Reading an Antibody Interface on a Bacterial DUF3024 Protein

The target is a DUF3024 domain-containing protein from Alphaproteobacteria; the stretch shown may be one domain of it. The binder is an antibody Fv, a heavy and a light variable domain. All structures and binding effects described here are calculated, not measured at the bench. Residues are numbered sequentially along each chain shown.

Target sequence: MYDLRMLYDETVARIEAFDDANGGGVGSYKNKGSCHLYLLETEAPIARLKPTGNGDEVRLGYWSHRRKWEDIDDMGGVVMPLDDALEFIANEAIFWTWT

Starting design, heavy then light chain: VH: EVKLHQSGAELVNPGASVKISCKAPGYKITYLYTEWVKQRPGHGLEWIGEIRPSNGKTNYNEKFKDKATFTADTSSNTAYMQLSSLTSDDSAVYYCAKLAFGYWGQGTTVTVSS VL: DIELTQSPSSMYASLGERVTITCKASQDIYKYLNWFQQKPGKSPKTLIYHAKFLADGVPSRFSGSGSGQDYSLIISSLEFEDMGIYYCLQTSSVPSTFGGGTKLELK

In the starting pose, the heavy chain covers an acidic stretch of the target, Glu70 to Asp74. Heavy Arg52 and Lys57 make salt bridges there, while Ser54 and Asn55 hydrogen-bond to Asp73. Beside them, heavy Glu35 and Glu50 engage target His65, and Glu50 also pairs with Arg66. Heavy Leu32 and Leu99 rest on a greasy helix patch around Ile94. The light chain takes the basic and aromatic side: its Tyr30, Tyr32, Thr91, Ser92, Val94 and Ser96 meet target Trp63, His65, Arg66, Arg67 and Trp98. Each round below mutates the best design so far, called the baseline.

1. Predict the direction in which heavy Arg52Lys shifts affinity for the target. Upward; affinity likely rises, and the mutation joins the baseline. Position 52 is in CDR-H2, over the acidic stretch. Arg52 packs against target Glu70, forms salt bridges with Glu70 and Asp73, and hydrogen-bonds to the backbone of Asp71. Lys52 gives up the packing but keeps all the rest. A positive charge plausibly suits these acids; why lysine should beat arginine, the contacts do not show.

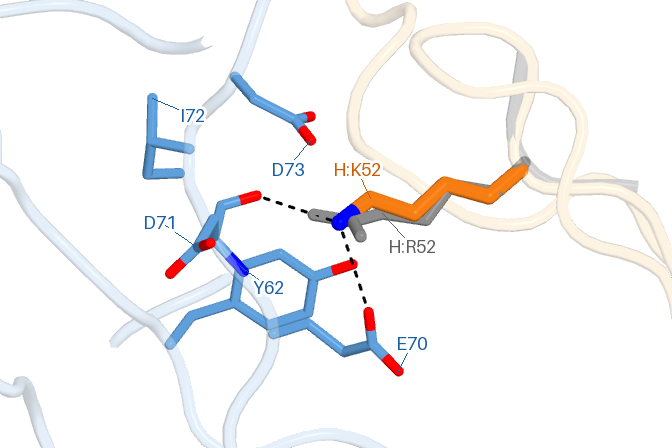
Heavy Arg52Lys with target Tyr62, Glu70, Asp71, Ile72 and Asp73; the old side chain is gray, the new one orange and the target's residues blue. In every panel, a dashed line is a polar contact in that particular model; the text goes by what most predictions agree on, which may be fewer bonds.

2. After heavy Leu99Val + light Ser92Gly, does the binder bind the target more or less avidly? Less avidly, it seems, so the baseline stands. Heavy Leu99, in CDR-H3, packs on target Ile94; the shorter Val99 hardly reaches it. Light Ser92, in CDR-L3, hydrogen-bonds to target Arg67, and Gly92 has no side chain to do so. Both changes remove something useful, probably through lost size and lost polarity, but the round cannot divide the blame.

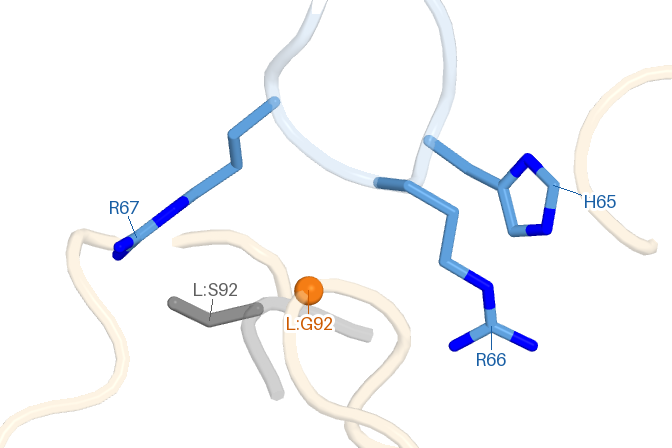
Light Ser92Gly with target His65, Arg66 and Arg67.

3. Which direction does binding move with heavy Leu32Pro + light Tyr30Leu? Sharply downward, by prediction; neither mutation is kept. Heavy Leu32, in CDR-H1, packs on target Tyr62 and Ile94, and light Tyr30, in CDR-L1, lies against target Arg67. The computed pose of the variant is too uncertain to say what replaces these contacts. Proline restricts the backbone, which may disturb the loop, though leucine at light 30 could equally contribute.

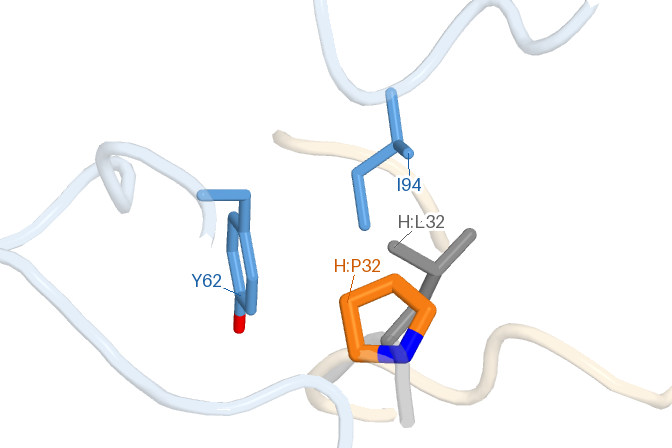
Heavy Leu32Pro with target Tyr62 and Ile94.

4. Would you expect heavy Leu32Asp + light Tyr32Phe to help this binder engage the target? Yes, it should help, and the pair becomes part of the baseline. Heavy Asp32 still packs on target Tyr62 and Ile94, as Leu32 does. Light Tyr32, in CDR-L1, hydrogen-bonds to target Trp63 and packs on His65, Arg67 and Trp98; Phe32 loses the hydrogen bond but packs on all four. Elsewhere, heavy Lys52 and Ser54 let go of target Asp73, so the contacts do not explain the gain. At light 32, an aromatic ring without its hydroxyl appears compatible with this pocket.

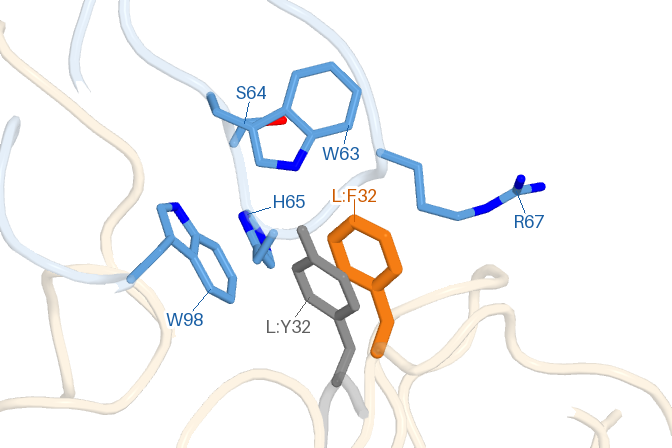
Light Tyr32Phe with target Trp63, Ser64, His65, Arg67 and Trp98.

5. Predict the direction in which heavy Ser54Asn + light Val94Lys shifts affinity for the target. Steeply downward; affinity likely drops a long way, and the baseline holds. Heavy Ser54, in CDR-H2, packs on target Asp73. Light Val94, in CDR-L3, packs on target Arg66. The variant has no dependable pose, so its new contacts are unknown. Lysine would bring a positive charge towards an arginine, a likely source of repulsion, but asparagine's share remains open.

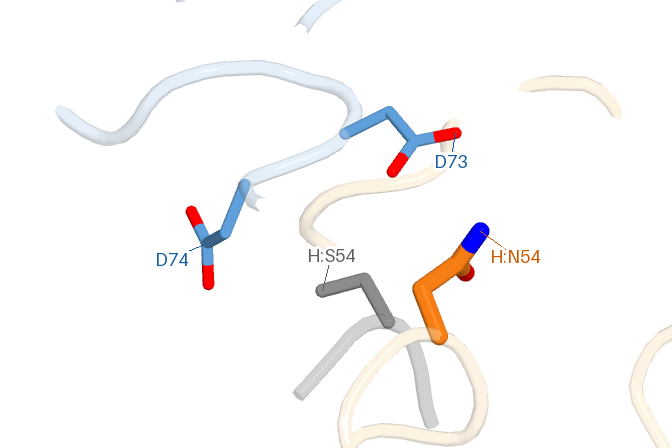
Heavy Ser54Asn, laid onto the earlier design's pose, with target Asp73 and Asp74.

6. After heavy Glu35Lys + light Phe53Leu, does the binder bind the target more or less avidly? Far less avidly, it seems, and the baseline is unchanged. Heavy Glu35, in CDR-H1, hydrogen-bonds to target His65; light Phe53, in CDR-L2, packs on target Thr42. Again the modelled variant cannot be placed with confidence. Lys35 reverses the charge near basic Arg66, which may well hurt, while Leu53 gives up an aromatic ring. The two effects stay tangled.

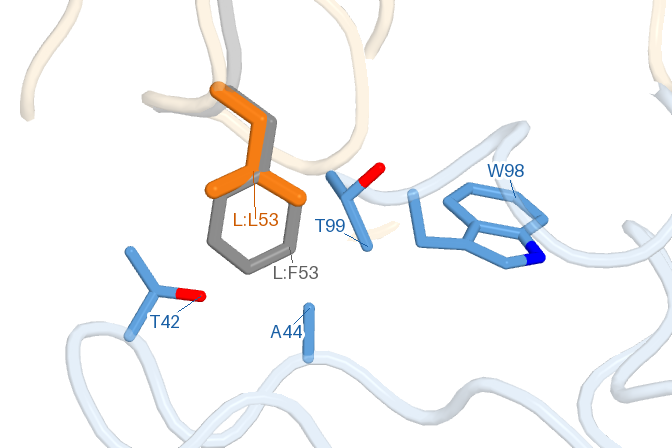
Light Phe53Leu, laid onto the earlier design's pose, with target Thr42, Ala44, Trp98 and Thr99.

7. Which direction does binding move with heavy Ser54Thr? Nowhere; it is predicted to stay flat, and the baseline keeps its serine. Thr54 still packs on target Asp73 and adds a hydrogen bond to the backbone of Asp74, while heavy Lys57 gains a salt bridge with Glu70. These extra contacts bring no visible benefit. The two residues are similar in size and polarity, which fits the even result.

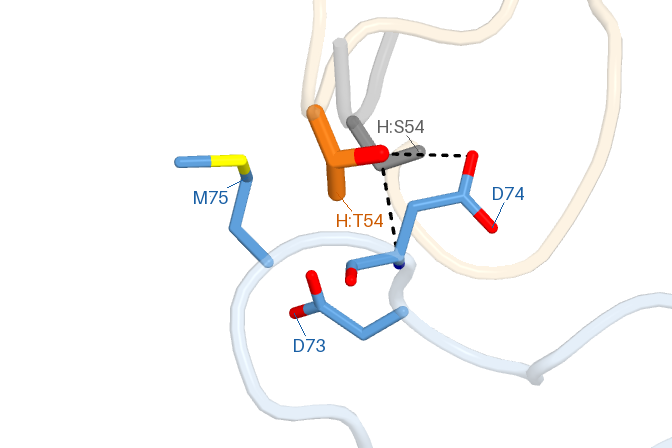
Heavy Ser54Thr with target Asp73, Asp74 and Met75.

8. Would you expect light Ser96Arg to help this binder engage the target? No, it should hinder engagement badly, and the baseline remains. Ser96, in CDR-L3, hydrogen-bonds to target Arg66. Nothing certain can be said of Arg96's own contacts, because the variant's pose is unreliable. Still, the mutation stands alone, so the predicted loss belongs to it. A bulky positive side chain facing a target arginine is a likely clash of charge and size.

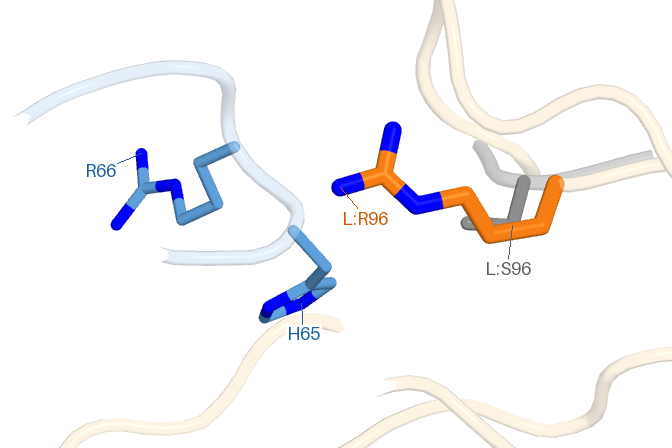
Light Ser96Arg with target His65 and Arg66.

9. Predict the direction in which heavy Phe101Tyr shifts affinity for the target. Strongly downward; affinity likely falls far, and the baseline keeps Phe101. This CDR-H3 phenylalanine has only slight contact with target His65. Tyr101 packs on target Thr97 and hydrogen-bonds to it, and heavy Asp32 gains a hydrogen bond to Tyr62. Yet heavy Glu35 loses its hydrogen bond to His65, and Leu99 loses its packing on Ala93 and Ile94. The added hydroxyl probably costs more in neighbouring contacts than it earns.

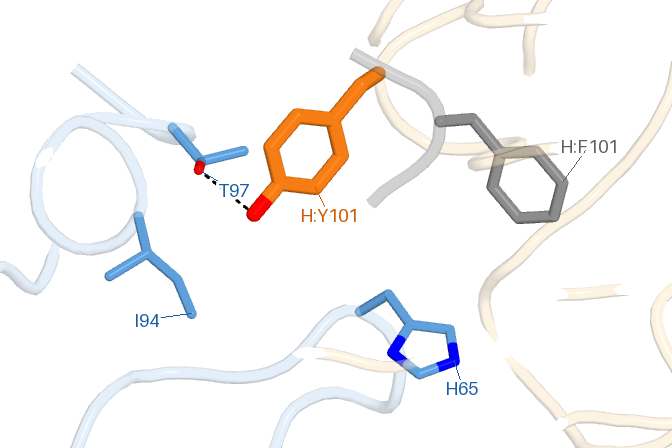
Heavy Phe101Tyr with target His65, Ile94 and Thr97.

10. After heavy Lys52Ile + light Phe32Gln, does the binder bind the target more or less avidly? Less avidly, it seems, so both mutations are dropped. Heavy Lys52 forms salt bridges with target Glu70 and Asp74; Ile52, uncharged, only grazes Glu70. Light Phe32 packs on Trp63, His65, Arg67 and Trp98, whereas Gln32 keeps Arg67 alone. Lost charge on one side and lost aromatic surface on the other both plausibly matter, in unknown proportion.

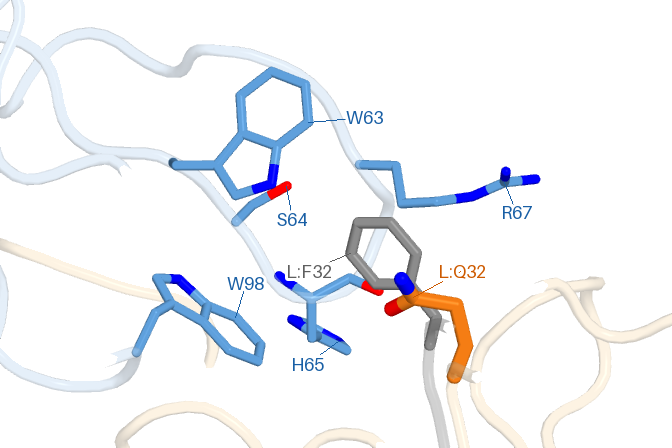
Light Phe32Gln with target Trp63, Ser64, His65, Arg67 and Trp98.

11. Which direction does binding move with light Thr91Leu + Val94Glu? Downward, by prediction, and the baseline is untouched. Thr91, in CDR-L3, packs on target His65, hydrogen-bonds to that residue's backbone, and uses its own backbone to bond Arg66. Leu91 has only faint contact with His65 and Trp98. Glu94 does gain a salt bridge with Arg66, but light Tyr30 and Phe32 lose packing nearby. Leucine cannot replace threonine's side-chain hydrogen bond, a probable part of the cost.

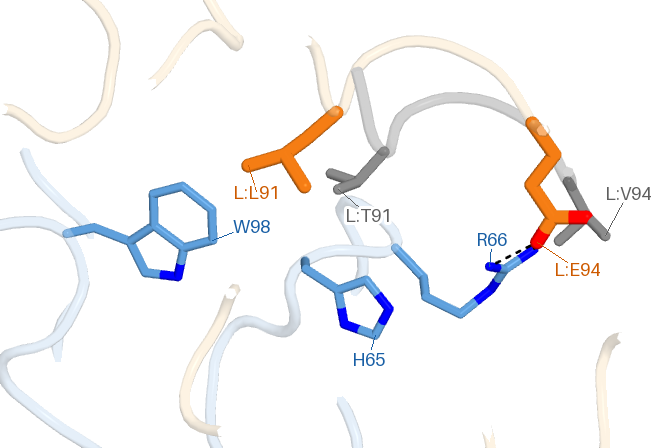
Light Thr91Leu + Val94Glu with target His65, Arg66 and Trp98.

12. Would you expect heavy Tyr33Asp + light Phe53Leu to help this binder engage the target? No, it should hinder engagement severely, and the baseline persists. Heavy Tyr33, in CDR-H1, packs on target His65 and Glu70 and hydrogen-bonds to Glu70. Light Phe53 packs on Thr42. No trustworthy pose shows what the new residues do. Aspartate would set a negative charge near Glu70 and lose the ring, a likely double penalty, although Leu53 shares the round.

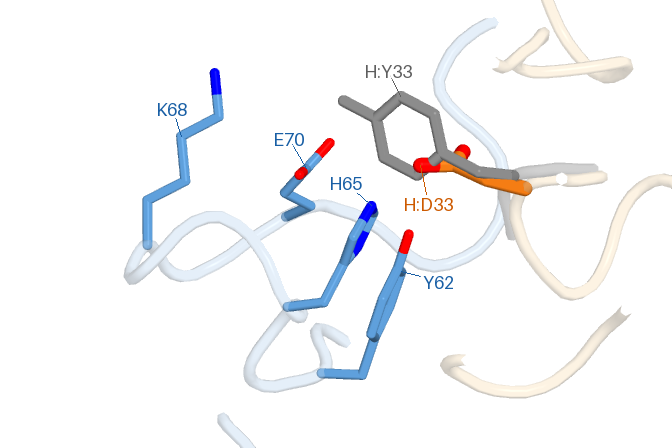
Heavy Tyr33Asp, laid onto the earlier design's pose, with target Tyr62, His65, Lys68 and Glu70.

13. Predict the direction in which heavy Tyr33Arg shifts affinity for the target. Downward; affinity likely drops, and Tyr33 stays in the baseline. Arg33 does form a salt bridge with target Glu70 and packs on His65 and Arg66. However, it also sits close to the like charges of Arg66 and Lys68, and heavy Glu50 loses its hydrogen bond to His65. Repulsion from those two basic residues probably outweighs the new salt bridge.

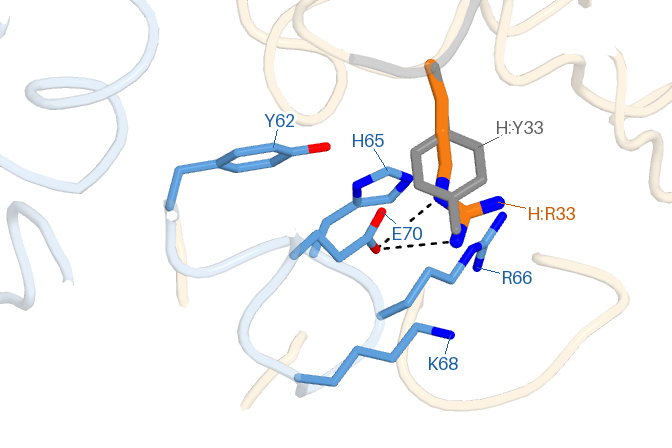
Heavy Tyr33Arg with target Tyr62, His65, Arg66, Lys68 and Glu70.

14. After heavy Ser54Ile + light Lys31Asn, does the binder bind the target more or less avidly? More avidly, it seems, and both mutations enter the baseline. Heavy Ile54 packs on target Asp73, as Ser54 does. Light position 31, in CDR-L1, has no lasting target contact before or after. Around them, heavy Asn55 gains a hydrogen bond to Asp73 and Lys57 a salt bridge with Asp74, while Leu99 loses its packing on Ile94. Isoleucine's larger greasy surface may help, but the contacts neither settle this nor separate the pair.

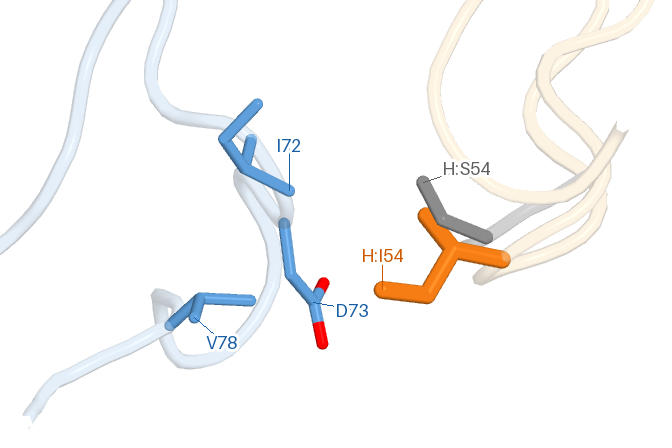
Heavy Ser54Ile, the old binder laid onto the new pose, with target Ile72, Asp73 and Val78.

15. Which direction does binding move with light Tyr30Ser + Thr91Ser? Downward, by prediction, so the baseline keeps both originals. Ser91 retains every contact of Thr91 with target His65 and Arg66. Ser30 still packs on Arg67 and even hydrogen-bonds to it, and light Asp28 adds a salt bridge there. Heavy Asn55, though, loses a hydrogen bond to Asp74. The smaller, non-aromatic surface at light 30 is one possible reason; the contacts alone do not foretell the loss.

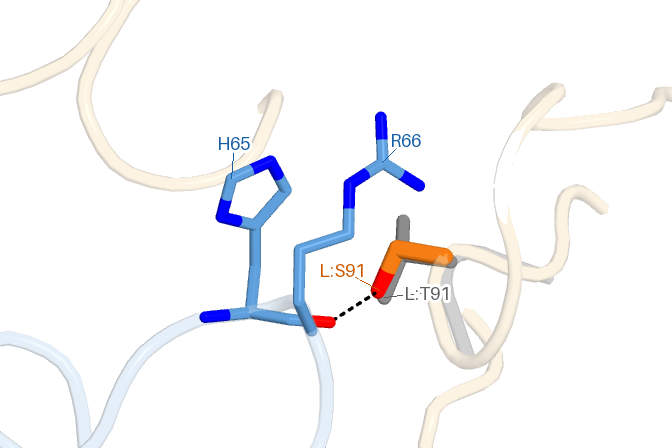
Light Thr91Ser with target His65 and Arg66.

16. Would you expect heavy Ala100Leu + Gly102Pro to help this binder engage the target? No, it should hinder engagement, and the baseline stays put. Both positions are in CDR-H3. Ala100 packs on target His65 and Trp98; Leu100 covers these plus Tyr62, Ser64 and Thr97. Residue 102 has no steady target contact in either form. Farther off, heavy Tyr27 loses Ala93 and Asn55 loses a hydrogen bond to Asp74. Proline's stiffness may strain the loop, but that is not visible in the contacts.

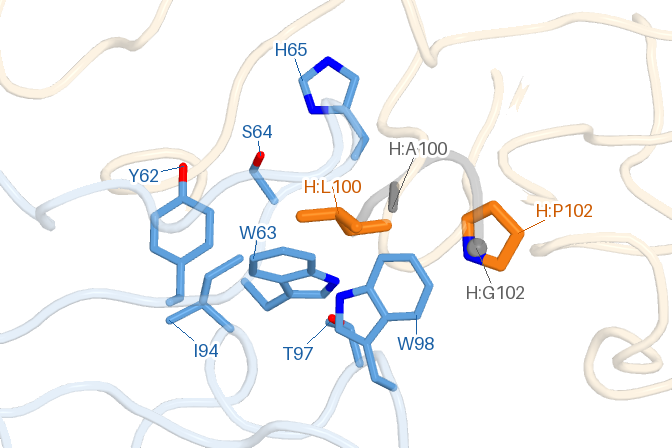
Heavy Ala100Leu + Gly102Pro with target Tyr62, Trp63, Ser64, His65, Ile94, Thr97 and Trp98.

17. Predict the direction in which heavy Ala100Gln + light Phe32His shifts affinity for the target. Downward; affinity likely drops, and neither mutation is adopted. Heavy Gln100 keeps the packing on target His65 and Trp98 and adds hydrogen bonds to Thr97, Trp98 and the backbone of Trp63. Light His32 still packs on His65, Arg67 and Trp98 but loses Trp63. Histidine's more polar ring may suit this aromatic, basic surface less well than phenylalanine, though Gln100 could also be at fault.

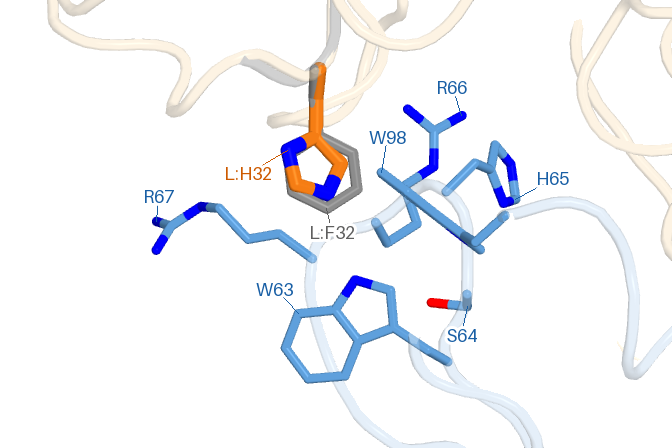
Light Phe32His with target Trp63, Ser64, His65, Arg66, Arg67 and Trp98.

The overall best is therefore the baseline set in round 14. It carries heavy Leu32Asp, Arg52Lys and Ser54Ile with light Lys31Asn and Tyr32Phe, and is predicted to bind far better than the starting design. Its modelled interface earns moderate confidence, and whether it truly binds is unknown.

Best design, heavy then light chain: VH: EVKLHQSGAELVNPGASVKISCKAPGYKITYDYTEWVKQRPGHGLEWIGEIKPINGKTNYNEKFKDKATFTADTSSNTAYMQLSSLTSDDSAVYYCAKLAFGYWGQGTTVTVSS VL: DIELTQSPSSMYASLGERVTITCKASQDIYNFLNWFQQKPGKSPKTLIYHAKFLADGVPSRFSGSGSGQDYSLIISSLEFEDMGIYYCLQTSSVPSTFGGGTKLELK

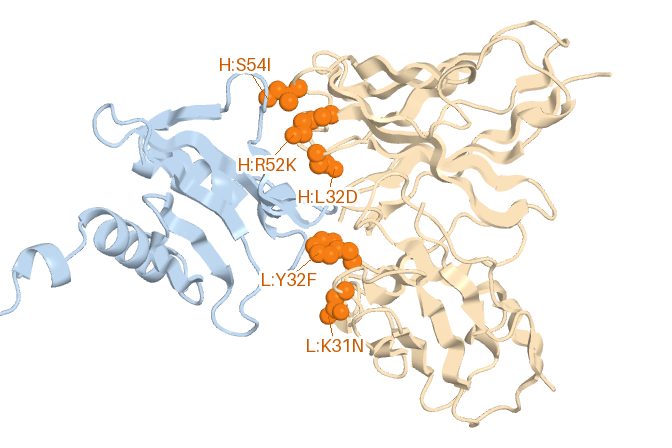
The whole final complex, with the target pale blue, the binder pale orange, and the side chains that differ from the start as orange spheres.

What does this target want from a binder? Over its acidic stretch, Glu70 to Asp74, the predictions favor a positive side chain at heavy 52: lysine over arginine, with uncharged isoleucine losing in a pair. Heavy 54 is more forgiving. Threonine matches serine, and isoleucine belongs to a winning pair, while asparagine appears only in a losing one.

At heavy 33, the predictions favor tyrosine, which is aromatic and can hydrogen-bond to Glu70 without bringing a charge. Arginine there loses on its own, and aspartate loses in a pair. Heavy 101 favors phenylalanine over tyrosine, again in a clean single test. Heavy 32 accepts aspartate in a winning pair.

On the basic and aromatic side, light 32 seems to want a flat, nonpolar ring against Trp63, His65, Arg67 and Trp98; glutamine and histidine both sit in losing pairs. Light 96 should stay small and polar beside Arg66, since arginine alone is predicted to be very costly. Threonine at light 91, valine at light 94, tyrosine at light 30 and alanine at heavy 100 also look worth keeping, but every alternative there was tested in company, so that advice is softer.

Above all, avoid adding positive charge near Arg66, Arg67 and Lys68, and do not judge a mutation by its new contacts alone. Several variants gain hydrogen bonds, salt bridges or packing and are still predicted to bind less well.